# Design review: an antibody Fv against peptidylprolyl isomerase

Target peptidylprolyl isomerase: MGVNVQHHQEGSGPQPQPGQTVTIEYTGFLKDTSAPESKGKQFDSSVGRGDFVTRIGVGQVIKGWDEGVTQMKVGGKATLDISPDYGYGARGFPGHIPPNADLIFDVHLKAVQ

Starting Fv: VH: QVQLQESGPGLVKPSETLSLTCTVSGFSSSEPIDHWVRQAPGKGLEWLGVIDYSDNTLYNTPFTSRLTISVDTSKNQFSLKLSSVTAADTAVYYCAREEDFALAHWGQGTLVTVSS VL: EIVLTQSPDFQSVTPKEKVTITCRASQSYANNLHWYQQKPDQSPKLLIKHVSQLESGIPSRFSGSGSGTDFTLTINSLEAEDAATYYCQQVTPSSYTFGQGTKLEIK

Predicted starting complex, target first:
């Protein structure tokens, strides 16, 4: 399955390449096809914690982000639809992400360095 | 107010199983996320593991072969079993309840000594 | 596996001084970093969650900052009751790892 990237705002800045450091604002939801925009329970957000700064494309984040964020351009906003094997898999994350969960992330790529 | 209280034997013999229960009282969530943390005398905090309301667990890597955490929602309790203990397992054991990824509520702790 | 390194391990401090404790993570995990205070013979107490969010009932002299891998707990005008050991904690998809602790004592 993998990751599906739905662009809402393409952005005009550079596209990140593997190994570069990105600055991201995000909100993550459990996928629920019965909910508006398939957004079920929110399990995490960077809003209120400061933007997330990480290296991309090198396995420091879930695979859906590594492959999804590298399809974006700085200034862009997208929704990532991530299958379990590109997310948290059969293990999940107790109390936050059930086993074998599909995930929906809203992502704003703010910078790349 | 959520309150947590550890209980169990304070003395355990080497090679035996350390067994503790945490009883939760006061206002409680329908989706609890509960942890065990320990602290050896004079040492820092060591996270042991977590259990959620659906019996999903995650254990700190050194303990995966010896640690079992379980929950009994009918009694508002969760428990810890640590097998094959040695003197290195002597510690104060805390139970804690998570809110928003952080350990917001802590029990008072119980000292467990592993000695012959 | 993530490692959290706090600095300093120990600090002798004077009341009313500004105190800074640092926590460095070996890898960045979405600013899911929390600070706890443990006074002698007491259970740990959550001070700050998510880098900078002060818990209810915690005095405003405590603040947190940082991002990525470098985080700071600041006490702006230390009081005697702040003598304690302070721990950072990083939450990752596989762990809730604590730093080794920073002990503050009053001079």
């Amino acid at each position: 399955m993998g990751v599906n990237v739905q662009h809402h705002q393409e952005g005009s800045g550079p596209q990140p390449q593997p190994g570069q450091t990105v600055t991201i604002e995000y909100t993550g939801f459990l996928k629920d096809t019965s909910a508006p925009e398939s957004k079920g329970k929110q399990f995490d957000s960077s809003v209120g914690r400061g933007d997330f700064v990480t290296r991309i494309g090198v396995g420091q984040v879930i695979k859906g982000w590594d492959e999804g964020v590298t399809q974006m351009k700085v200034g862009g906003k997208a929704t990532l639809d991530i299958s379990p094997d590109y997310g948290y898999g059969a293990r999940g994350f107790p109390g936050h992400i059930p086993p074998n969960a599909d995930l929906i992330f809203d992502v704003h790529l703010k910078a790349v360095q | 107010q959520v309150q947590l209280q550890e209980s169990g034997p304070g003395l355990v013999k080497p090679s035996e199983t350390l067994s503790l229960t945490c009883t939760v009282s006061g206002f409680s969530s329908s989706e609890p996320i509960d942890h065990w943390v320990r602290q050896a005398p004079g040492k820092g905090l060591e996270w042991l593991g977590v259990i959620d309301y659906s019996d999903n667990t995650l254990y700190n890597t050194p303990f995966t072969s010896r640690l079992t955490i379980s929950v009994d929602t009918s009694k508002n309790q969760f428990s810890l079993k640590l097998s094959s203990v040695t003197a290195a397992d002597t510690a104060v054991y805390y139970c804690a309840r998570e809110e928003d990824f952080a350990l917001a509520h802590w029990g008072q702790g119980t000292l467990v000594t592993v000695s012959s | 596996e993530i490692v959290l390194t706090q600095s300093p391990d120990f600090q002798s401090v004077t009341p009313k001084e500004k105190v800074t404790i640092t926590c460095r993570a070996s890898q960045s995990y979405a600013n899911n970093l929390h600070w706890y205070q443990q006074k002698p013979d007491q259970s740990p107490k959550l001070l700050i969650k998510h880098v900078s969010q002060l818990e209810s009932g915690i005095p405003s002299r405590f603040s947190g900052s940082g991002s990525g891998t470098d985080f700071t707990l600041t006490i702006n005008s230390l009081e005697a009751e702040d003598a304690a050991t302070y721990y950072c904690q990083q939450v990752t998809p596989s762990s809730y790892t604590f730093g080794q602790g920073t002990k503050l004592e009053i001079k």

The site consists largely of target loops. In the starting design, both antibody chains gather around the target's Phe93, Pro94, Gly95 and His96. The light chain also reaches the target's aromatic Tyr26, Phe52 and Tyr88, while target Asp44 and Arg49 bring opposite charges to the interface.

Binder residues are labelled heavy or light, and numbering is sequential along each chain. All structures and binding outcomes are computed predictions, with no experimental measurement behind them.

## Variant 1: light Tyr29→Leu, Asn32→Tyr, Ser52→Glu and Pro93→Trp

With these mutations, predicted binding appears diminished, and the starting design stays. Light Tyr32 hydrogen-bonds to target Asp44, where asparagine only grazed target Arg49. Light Trp93 keeps proline's contact with target Tyr88 and extends to Arg91 and Phe93, while the other new residues remain marginal. These added contacts do not explain the decline.

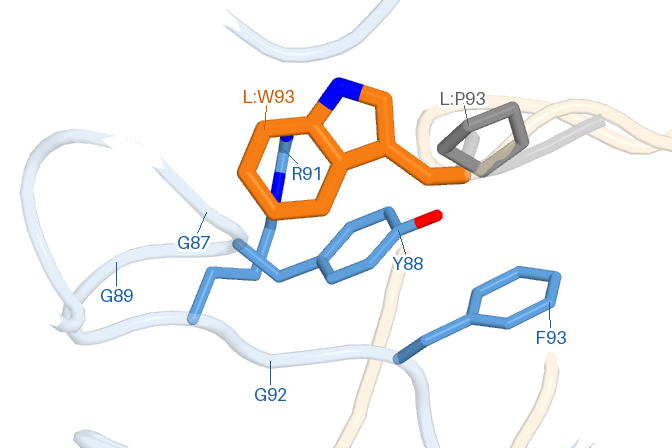
Light Pro93→Trp near target Tyr88, Arg91 and Phe93, with the old side chain gray, the new one orange and target residues blue. Only one of the repeated predictions is pictured each time, with dashes for its possible hydrogen bonds; only those that persist from model to model count as bonds in the text.

## Variant 2: heavy Ile33→Asn and Phe101→His; light Asn31→Ile and Ser94→Tyr

The predicted effect is severely detrimental, and the set is dropped. No reliable bound arrangement emerges, so only the old contacts offer clues. Heavy Ile33 and Phe101 both lay against target His96, and light Asn31 hydrogen-bonded to the target backbone. Making the hydrophobic residues polar and the polar one hydrophobic may undermine both kinds of contact.

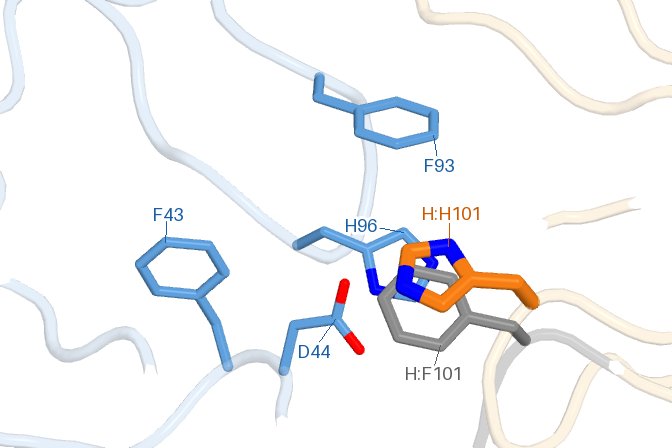
Heavy Phe101→His with target Phe43, Asp44, Phe93 and His96.

## Variant 3: heavy Phe101→His; light Ala30→Asp

This variant is modelled as a badly compromised binder and is not kept. Heavy His101 loses phenylalanine's packing against target Asp44, Phe93 and His96. Light Asp30 loses alanine's contacts with target Tyr26, Phe52 and Arg49. Histidine may be too polar, and a carboxylate is costly to bury beside aromatic rings, so either could be responsible.

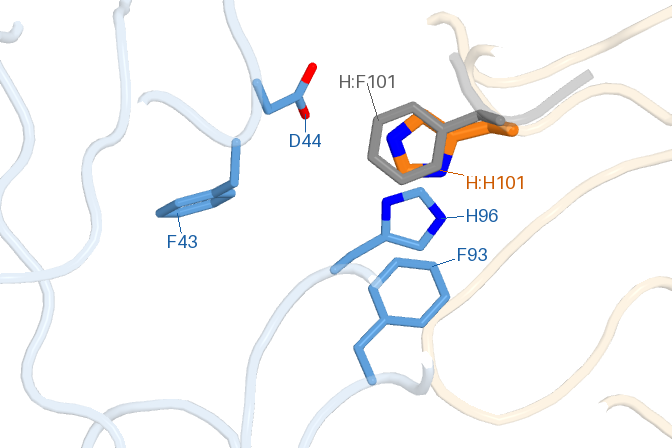
Heavy Phe101→His shown with target Asp44, Phe93 and His96.

## Variant 4: heavy Phe101→Met; light Asn32→Lys

In the presence of this pair, predicted binding appears enhanced, making it the running best. Light Lys32 replaces a glancing contact with a salt bridge to target Asp44 and a hydrogen bond to target Tyr26, though it approaches the positive target Arg49. Heavy Met101 holds target Phe93 and His96 but leaves Asp44. The lysine's new partners plausibly outweigh the repulsion, although neither mutation is tested alone.

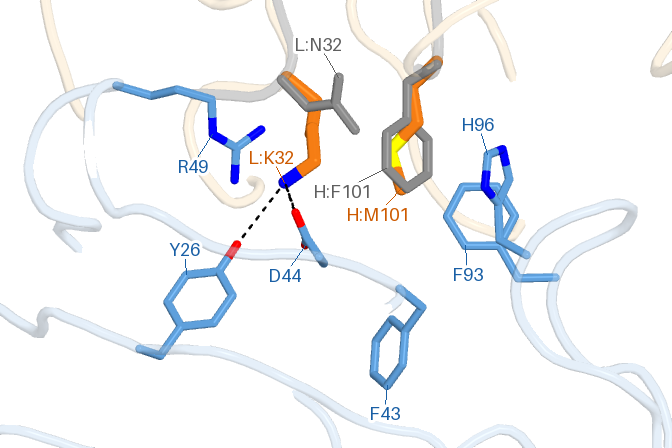
Heavy Phe101→Met and light Asn32→Lys with target Tyr26, Asp44, Arg49, Phe93 and His96.

## Variant 5: heavy Leu58→Ala and Met101→Phe; light Ser52→Lys

The computed effect is favorable, and all three mutations carry forward alongside light Lys32. Restored heavy Phe101 regains target Asp44 while keeping Phe93 and His96. Heavy Ala58 largely gives up leucine's contact with target Pro94, and light Lys52 just reaches target Arg49. The ring may fill its space better than methionine, but the gain belongs to the whole set.

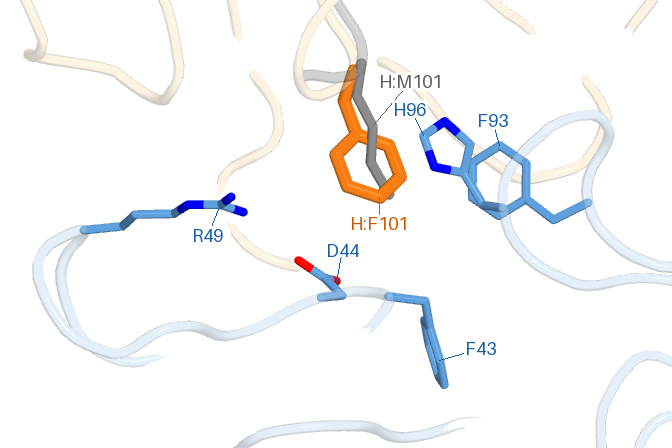
Heavy Met101→Phe among target Phe43, Asp44, Phe93 and His96.

## Variant 6: heavy Asn56→Lys; light Lys32→Tyr and His50→Glu

This variant is predicted to be a far poorer binder and is discarded. Light Tyr32 hydrogen-bonds to target Asp44 but lacks lysine's salt bridge and its bond to target Tyr26. Light Glu50 pairs with target Arg49, while the running best's bridge from heavy Asp100 to that arginine disappears, perhaps through competition. Heavy Lys56 stays against target Pro99. A new bridge from heavy Glu31 to target Lys41 seems insufficient compensation.

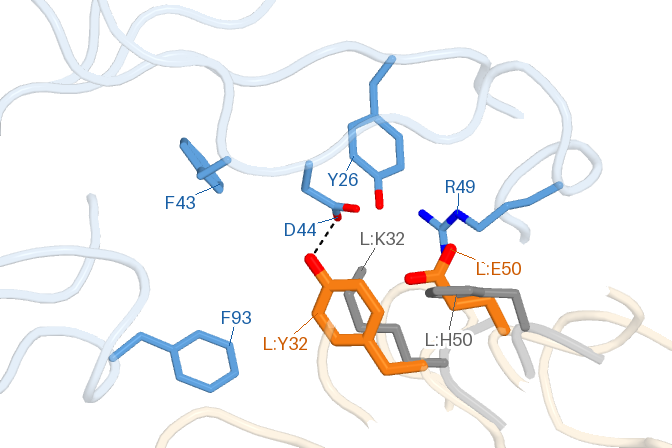
Light Lys32→Tyr and His50→Glu with target Tyr26, Asp44 and Arg49.

## Variant 7: heavy Ile33→Leu and Asp100→Trp; light Tyr29→Leu and Asn31→Arg

With these mutations, modelled binding appears greatly diminished, and none is kept. Heavy Trp100 trades the salt bridge to target Arg49 for packing. Light Leu29 loses a hydrogen bond to target Tyr88, and light Arg31 exchanges one to the target Asp51 backbone for contact with Tyr26, Ser46 and Phe52. Heavy Leu33 preserves isoleucine's contacts. Added bulk seems a poor substitute for these polar interactions.

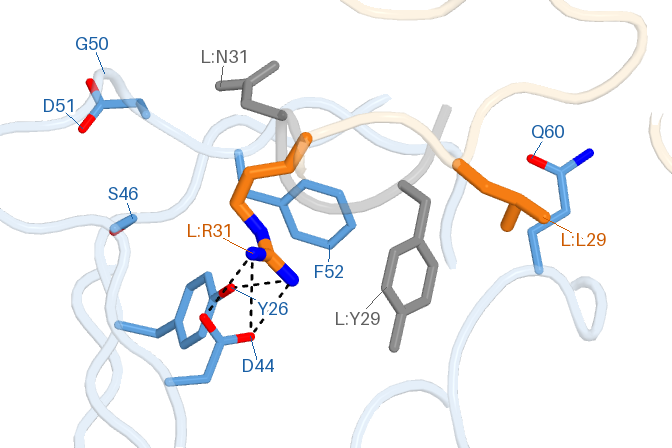
Light Asn31→Arg and Tyr29→Leu with target Tyr26, Ser46, Asp51, Phe52 and Gln60.

## Variant 8: heavy Asn56→Tyr and Ala104→Asp; light Tyr29→Phe and Lys32→Tyr

The predicted effect is detrimental, leaving the running best in place. Light Tyr32 again forfeits the salt bridge to target Asp44, and heavy Asp100 again loses its bridge to target Arg49. These losses may outweigh heavy Tyr56's new hydrogen bond to the target Arg91 backbone. Light Phe29 rests against target Tyr88 instead of bonding to it, and heavy Asp104 makes no lasting contact.

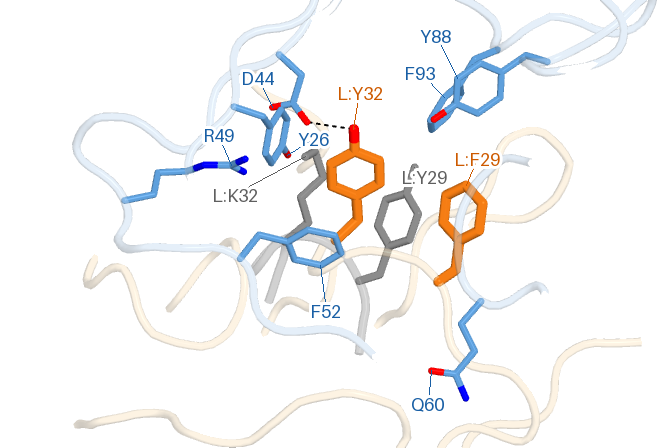
Light Lys32→Tyr and Tyr29→Phe with target Asp44, Arg49, Tyr88 and Phe93.

## Variant 9: heavy Ile33→Leu; light Ser28→His

This variant is modelled as roughly equivalent to the running best and is not adopted. Heavy Leu33 covers target Gly95 and His96 as isoleucine does, suggesting that either aliphatic shape fits. Light His28 replaces faint contacts with target Phe52 and Val53 by leaning on Thr54, without evident benefit.

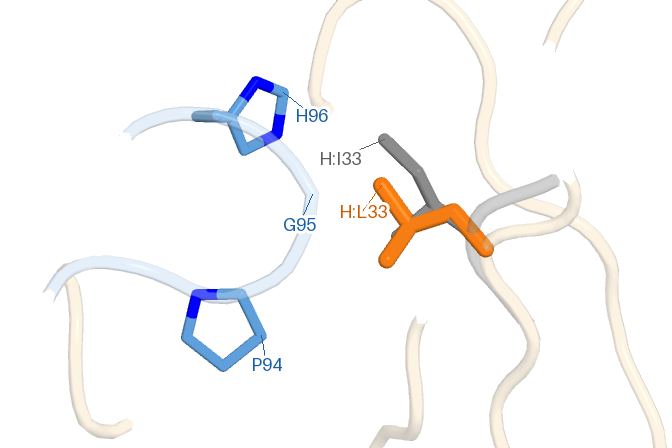
Heavy Ile33→Leu beside target Pro94, Gly95 and His96.

## Variant 10: heavy Glu98→His and Phe101→Arg; light Asn31→Leu

In the presence of this set, predicted binding falls sharply, and it is rejected. The complex is too uncertain to describe new contacts. The mutations replace heavy Glu98, which hydrogen-bonded to target His96, the ring lying against that same histidine, and the amide bonded to the target Asp51 backbone. Their individual costs cannot be separated.

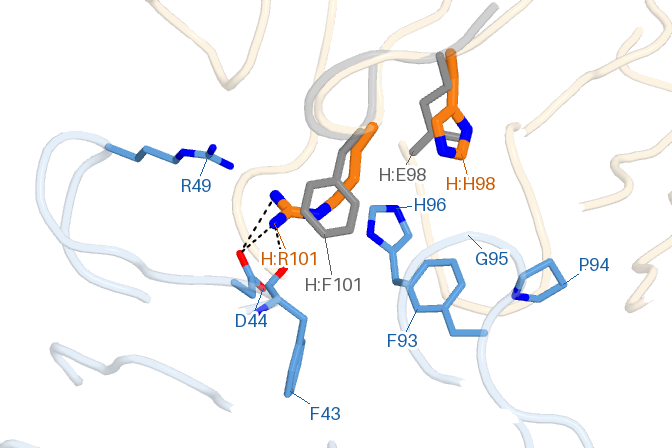
Heavy Phe101→Arg and Glu98→His with target Asp44, Phe93 and His96.

## Variant 11: light Ala30→Ile and Val91→Ile

The computed effect is about neutral, so the running best stands. Light Ile91 meets target Phe93 as valine does. Light Ile30 only skims target Tyr26, Asp44 and Phe52, whereas alanine sat against Phe52. The extra hydrophobic volume seems tolerated but unproductive.

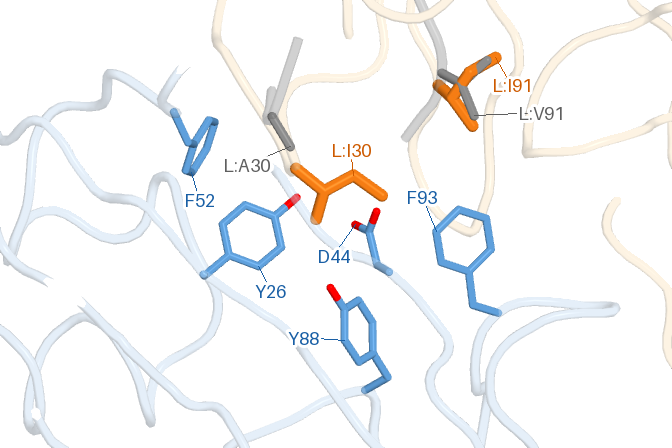
Light Ala30→Ile and Val91→Ile with target Tyr26, Phe52 and Phe93.

## Variant 12: heavy Glu31→Asn; light Ala30→Gly and Thr92→Gly

This variant is expected to bind much like the running best, which is retained. Heavy Asn31 remains at the fringe of target Lys41 and now brushes Gly95, while light Gly92 stays marginal to target Phe93. Light Gly30 loosens the contact with target Phe52, suggesting that alanine's methyl group is dispensable.

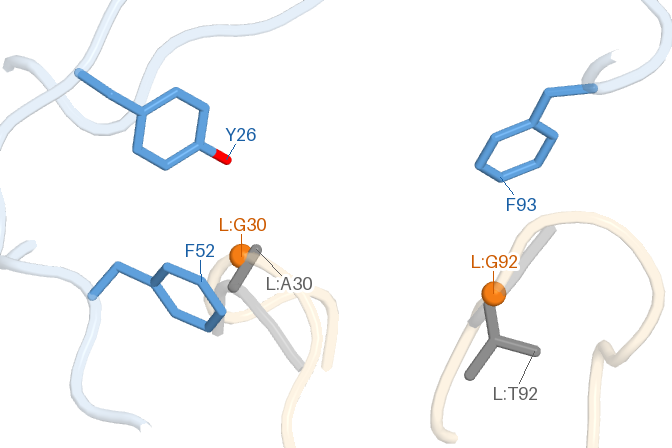
Light Ala30→Gly and Thr92→Gly with target Tyr26, Phe52 and Phe93.

## Variant 13: heavy Asp100→Glu and Phe101→Arg; light Asn31→Ile and Pro93→Arg

With these mutations, computed binding appears diminished, and none carries forward. Heavy Arg101 keeps the ring's partners and forms a salt bridge to target Asp44, while light Arg93 bonds to the target backbone at Gly59 and Val61. However, light Ile31 cannot keep asparagine's hydrogen bond. Heavy Glu100 also loses target Arg49 despite retaining its charge, so that bridge may depend on precise geometry.

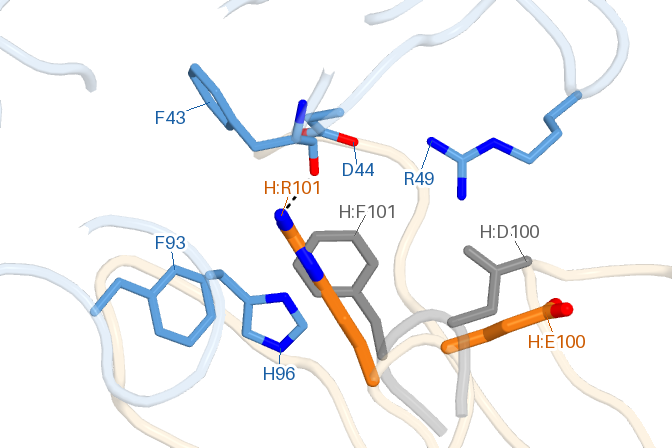
Heavy Phe101→Arg and Asp100→Glu with target Phe43, Asp44 and Arg49.

## Variant 14: heavy Asp52→Thr and Phe101→Gln; light Gln53→His and Pro93→Met

The predicted effect is strongly detrimental, and the set is dropped. Heavy Thr52 loses target Gly95, including the hydrogen bond to its backbone, and heavy Gln101 loses target Asp44. Light Met93 shifts from target Phe93 to Ile62, while light His53 remains peripheral. A looser hold on the target's Phe93–His96 loop is a plausible cause.

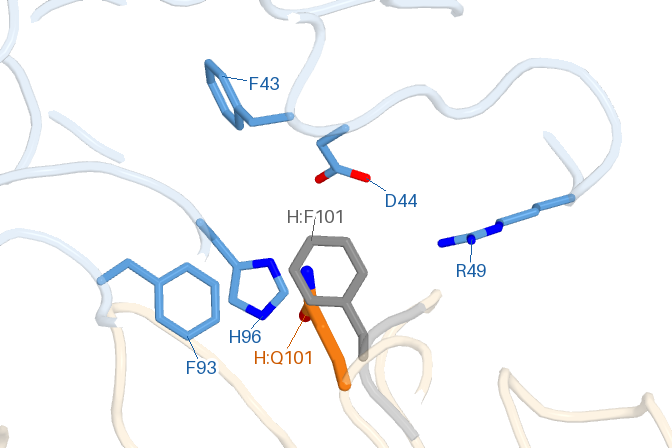
Heavy Phe101→Gln with target Asp44, Phe93 and His96.

## Variant 15: light Ala30→Ser, Asn31→Trp, Gln53→Val and Pro93→Phe

This variant is modelled as comparable to the running best and does not replace it. Light Ser30 bonds to the target Val53 backbone, and light Trp31 switches hydrogen-bond partners from target Asp51 to Tyr26 and Asp44. Light Val53 settles against target Arg49. Light Phe93 leaves target Tyr88 and Phe93 for Val61 and Ile62. Gains and losses may roughly cancel.

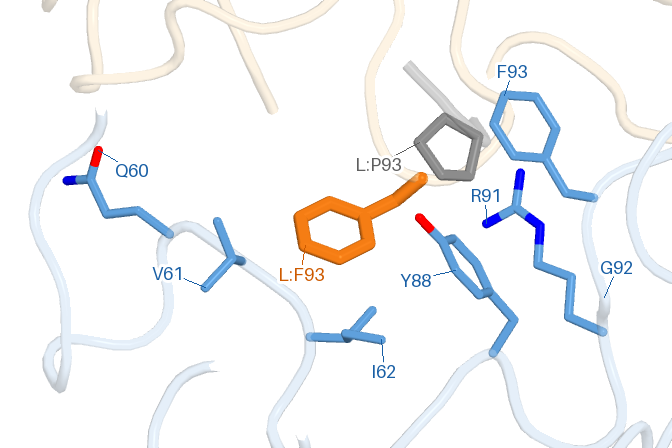
Light Pro93→Phe with target Val61, Ile62, Tyr88 and Phe93.

## Variant 16: heavy Ser30→Thr; light Tyr29→Phe, Ala30→Gly and Thr92→Ser

In the presence of these mutations, predicted binding appears enhanced, and all join the running best. Their own contacts do not explain it: heavy Thr30 and light Phe29 have no stable partner, the bond to target Tyr88 is gone, and light Gly30 and Ser92 only graze the target. Elsewhere, heavy Glu31 gains a salt bridge to target Lys41, and light Lys32 no longer sits close to target Arg49. A subtle repositioning may improve the charge pairing.

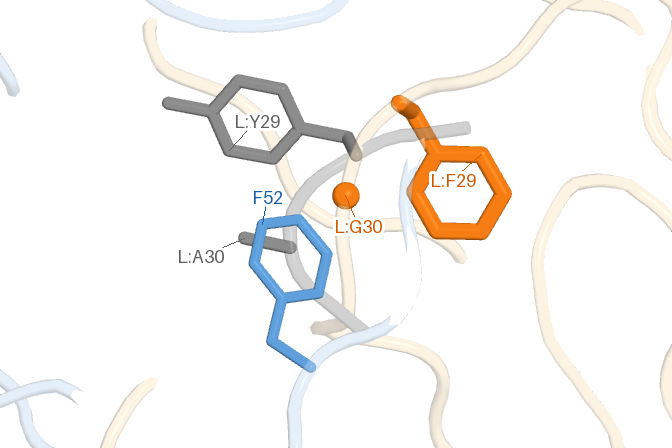
Light Ala30→Gly and Tyr29→Phe near target Phe52, with the old binder laid onto the new pose.

## Variant 17: heavy Val50→Ala and Asn56→His; light Asn31→Leu and Pro93→Ala

The computed effect is severely detrimental, and the running best stays. Heavy Ala50 no longer reaches target Pro94, and light Ala93 retreats from target Tyr88 and Phe93. Light Leu31 loses asparagine's current contacts, a hydrogen bond to target Tyr26 and packing against Phe52. Heavy His56 spreads along the target loop and bonds to its Arg91 backbone, apparently without making up the difference.

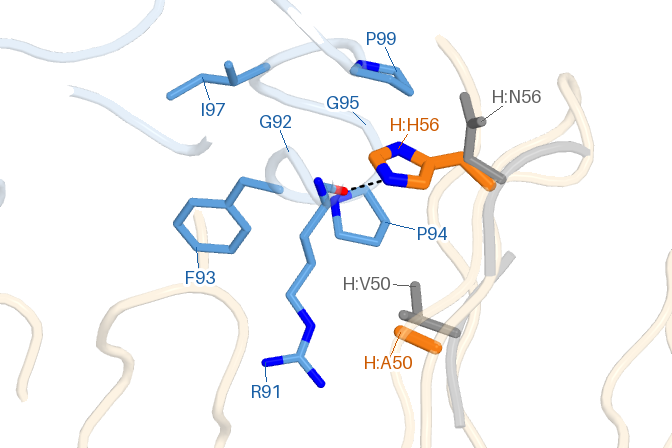
Heavy Asn56→His and Val50→Ala with target Arg91, Phe93, Pro94 and Pro99.

## Variant 18: heavy Asp52→Met and Ala58→Ile; light Gln53→Glu

This variant is predicted to be a greatly compromised binder and is not kept. Heavy Met52 still covers target Pro94 and Gly95 but loses the hydrogen bond to the backbone. Heavy Ile58 gains target Pro94 as heavy Val50 loses it, and light Tyr96 leaves target Phe93. This disturbance around the loop probably outweighs light Glu53's new salt bridge to target Arg49.

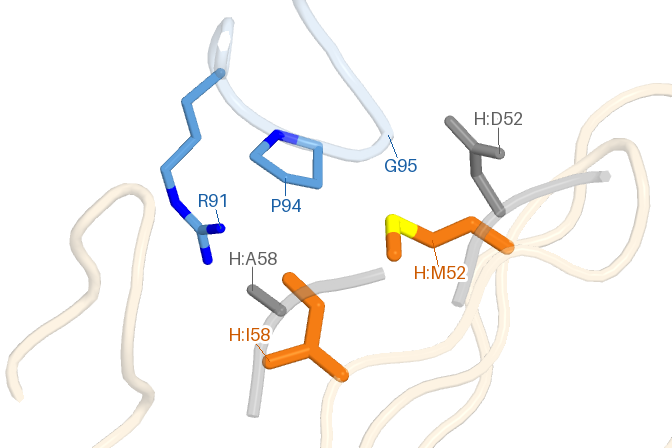
Heavy Asp52→Met and Ala58→Ile with target Arg91, Pro94 and Gly95.

## The final design

Variant 16 is the overall best, with predicted binding far better than the start. It carries heavy Ser30→Thr and Leu58→Ala, plus light Tyr29→Phe, Ala30→Gly, Asn32→Lys, Ser52→Lys and Thr92→Ser.

Final Fv: VH: QVQLQESGPGLVKPSETLSLTCTVSGFSSTEPIDHWVRQAPGKGLEWLGVIDYSDNTAYNTPFTSRLTISVDTSKNQFSLKLSSVTAADTAVYYCAREEDFALAHWGQGTLVTVSS VL: EIVLTQSPDFQSVTPKEKVTITCRASQSFGNKLHWYQQKPDQSPKLLIKHVKQLESGIPSRFSGSGSGTDFTLTINSLEAEDAATYYCQQVSPSSYTFGQGTKLEIK

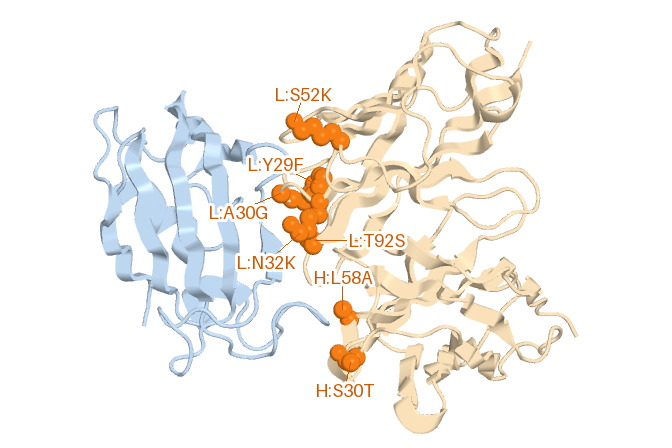
The final complex, with the target pale blue, the binder pale orange and side chains that differ from the start as orange spheres.

## What this target wants from a binder

Every variant combines mutations, so preferences at single positions are inferences. The predictions favor a close, mostly hydrophobic fit around the target's Phe93–His96 loop. Heavy Phe101 and light Val91, Pro93 and Tyr96 surround target Phe93, while aliphatic heavy Val50 and Ile33 cover the rest. Heavy Asp52 and Glu98 add hydrogen bonds to the target's Gly95 backbone and to His96, respectively.

They also favor complementary charges around that core: light Lys32 for target Asp44, heavy Asp100 for target Arg49 and, less certainly, heavy Glu31 for target Lys41. Light position 31 seems to want a side chain that keeps a hydrogen bond to the target, as asparagine and tryptophan do. Light position 30 accepts several uncharged residues, down to glycine.

The predictions weigh against histidine, glutamine or arginine at heavy 101, tyrosine at light 32, leucine or isoleucine at light 31, and replacing heavy Asp52 or Asp100. Extra contacts elsewhere repeatedly fail to offset such changes, so the favored course is to preserve the loop packing and its polar anchors before extending the interface.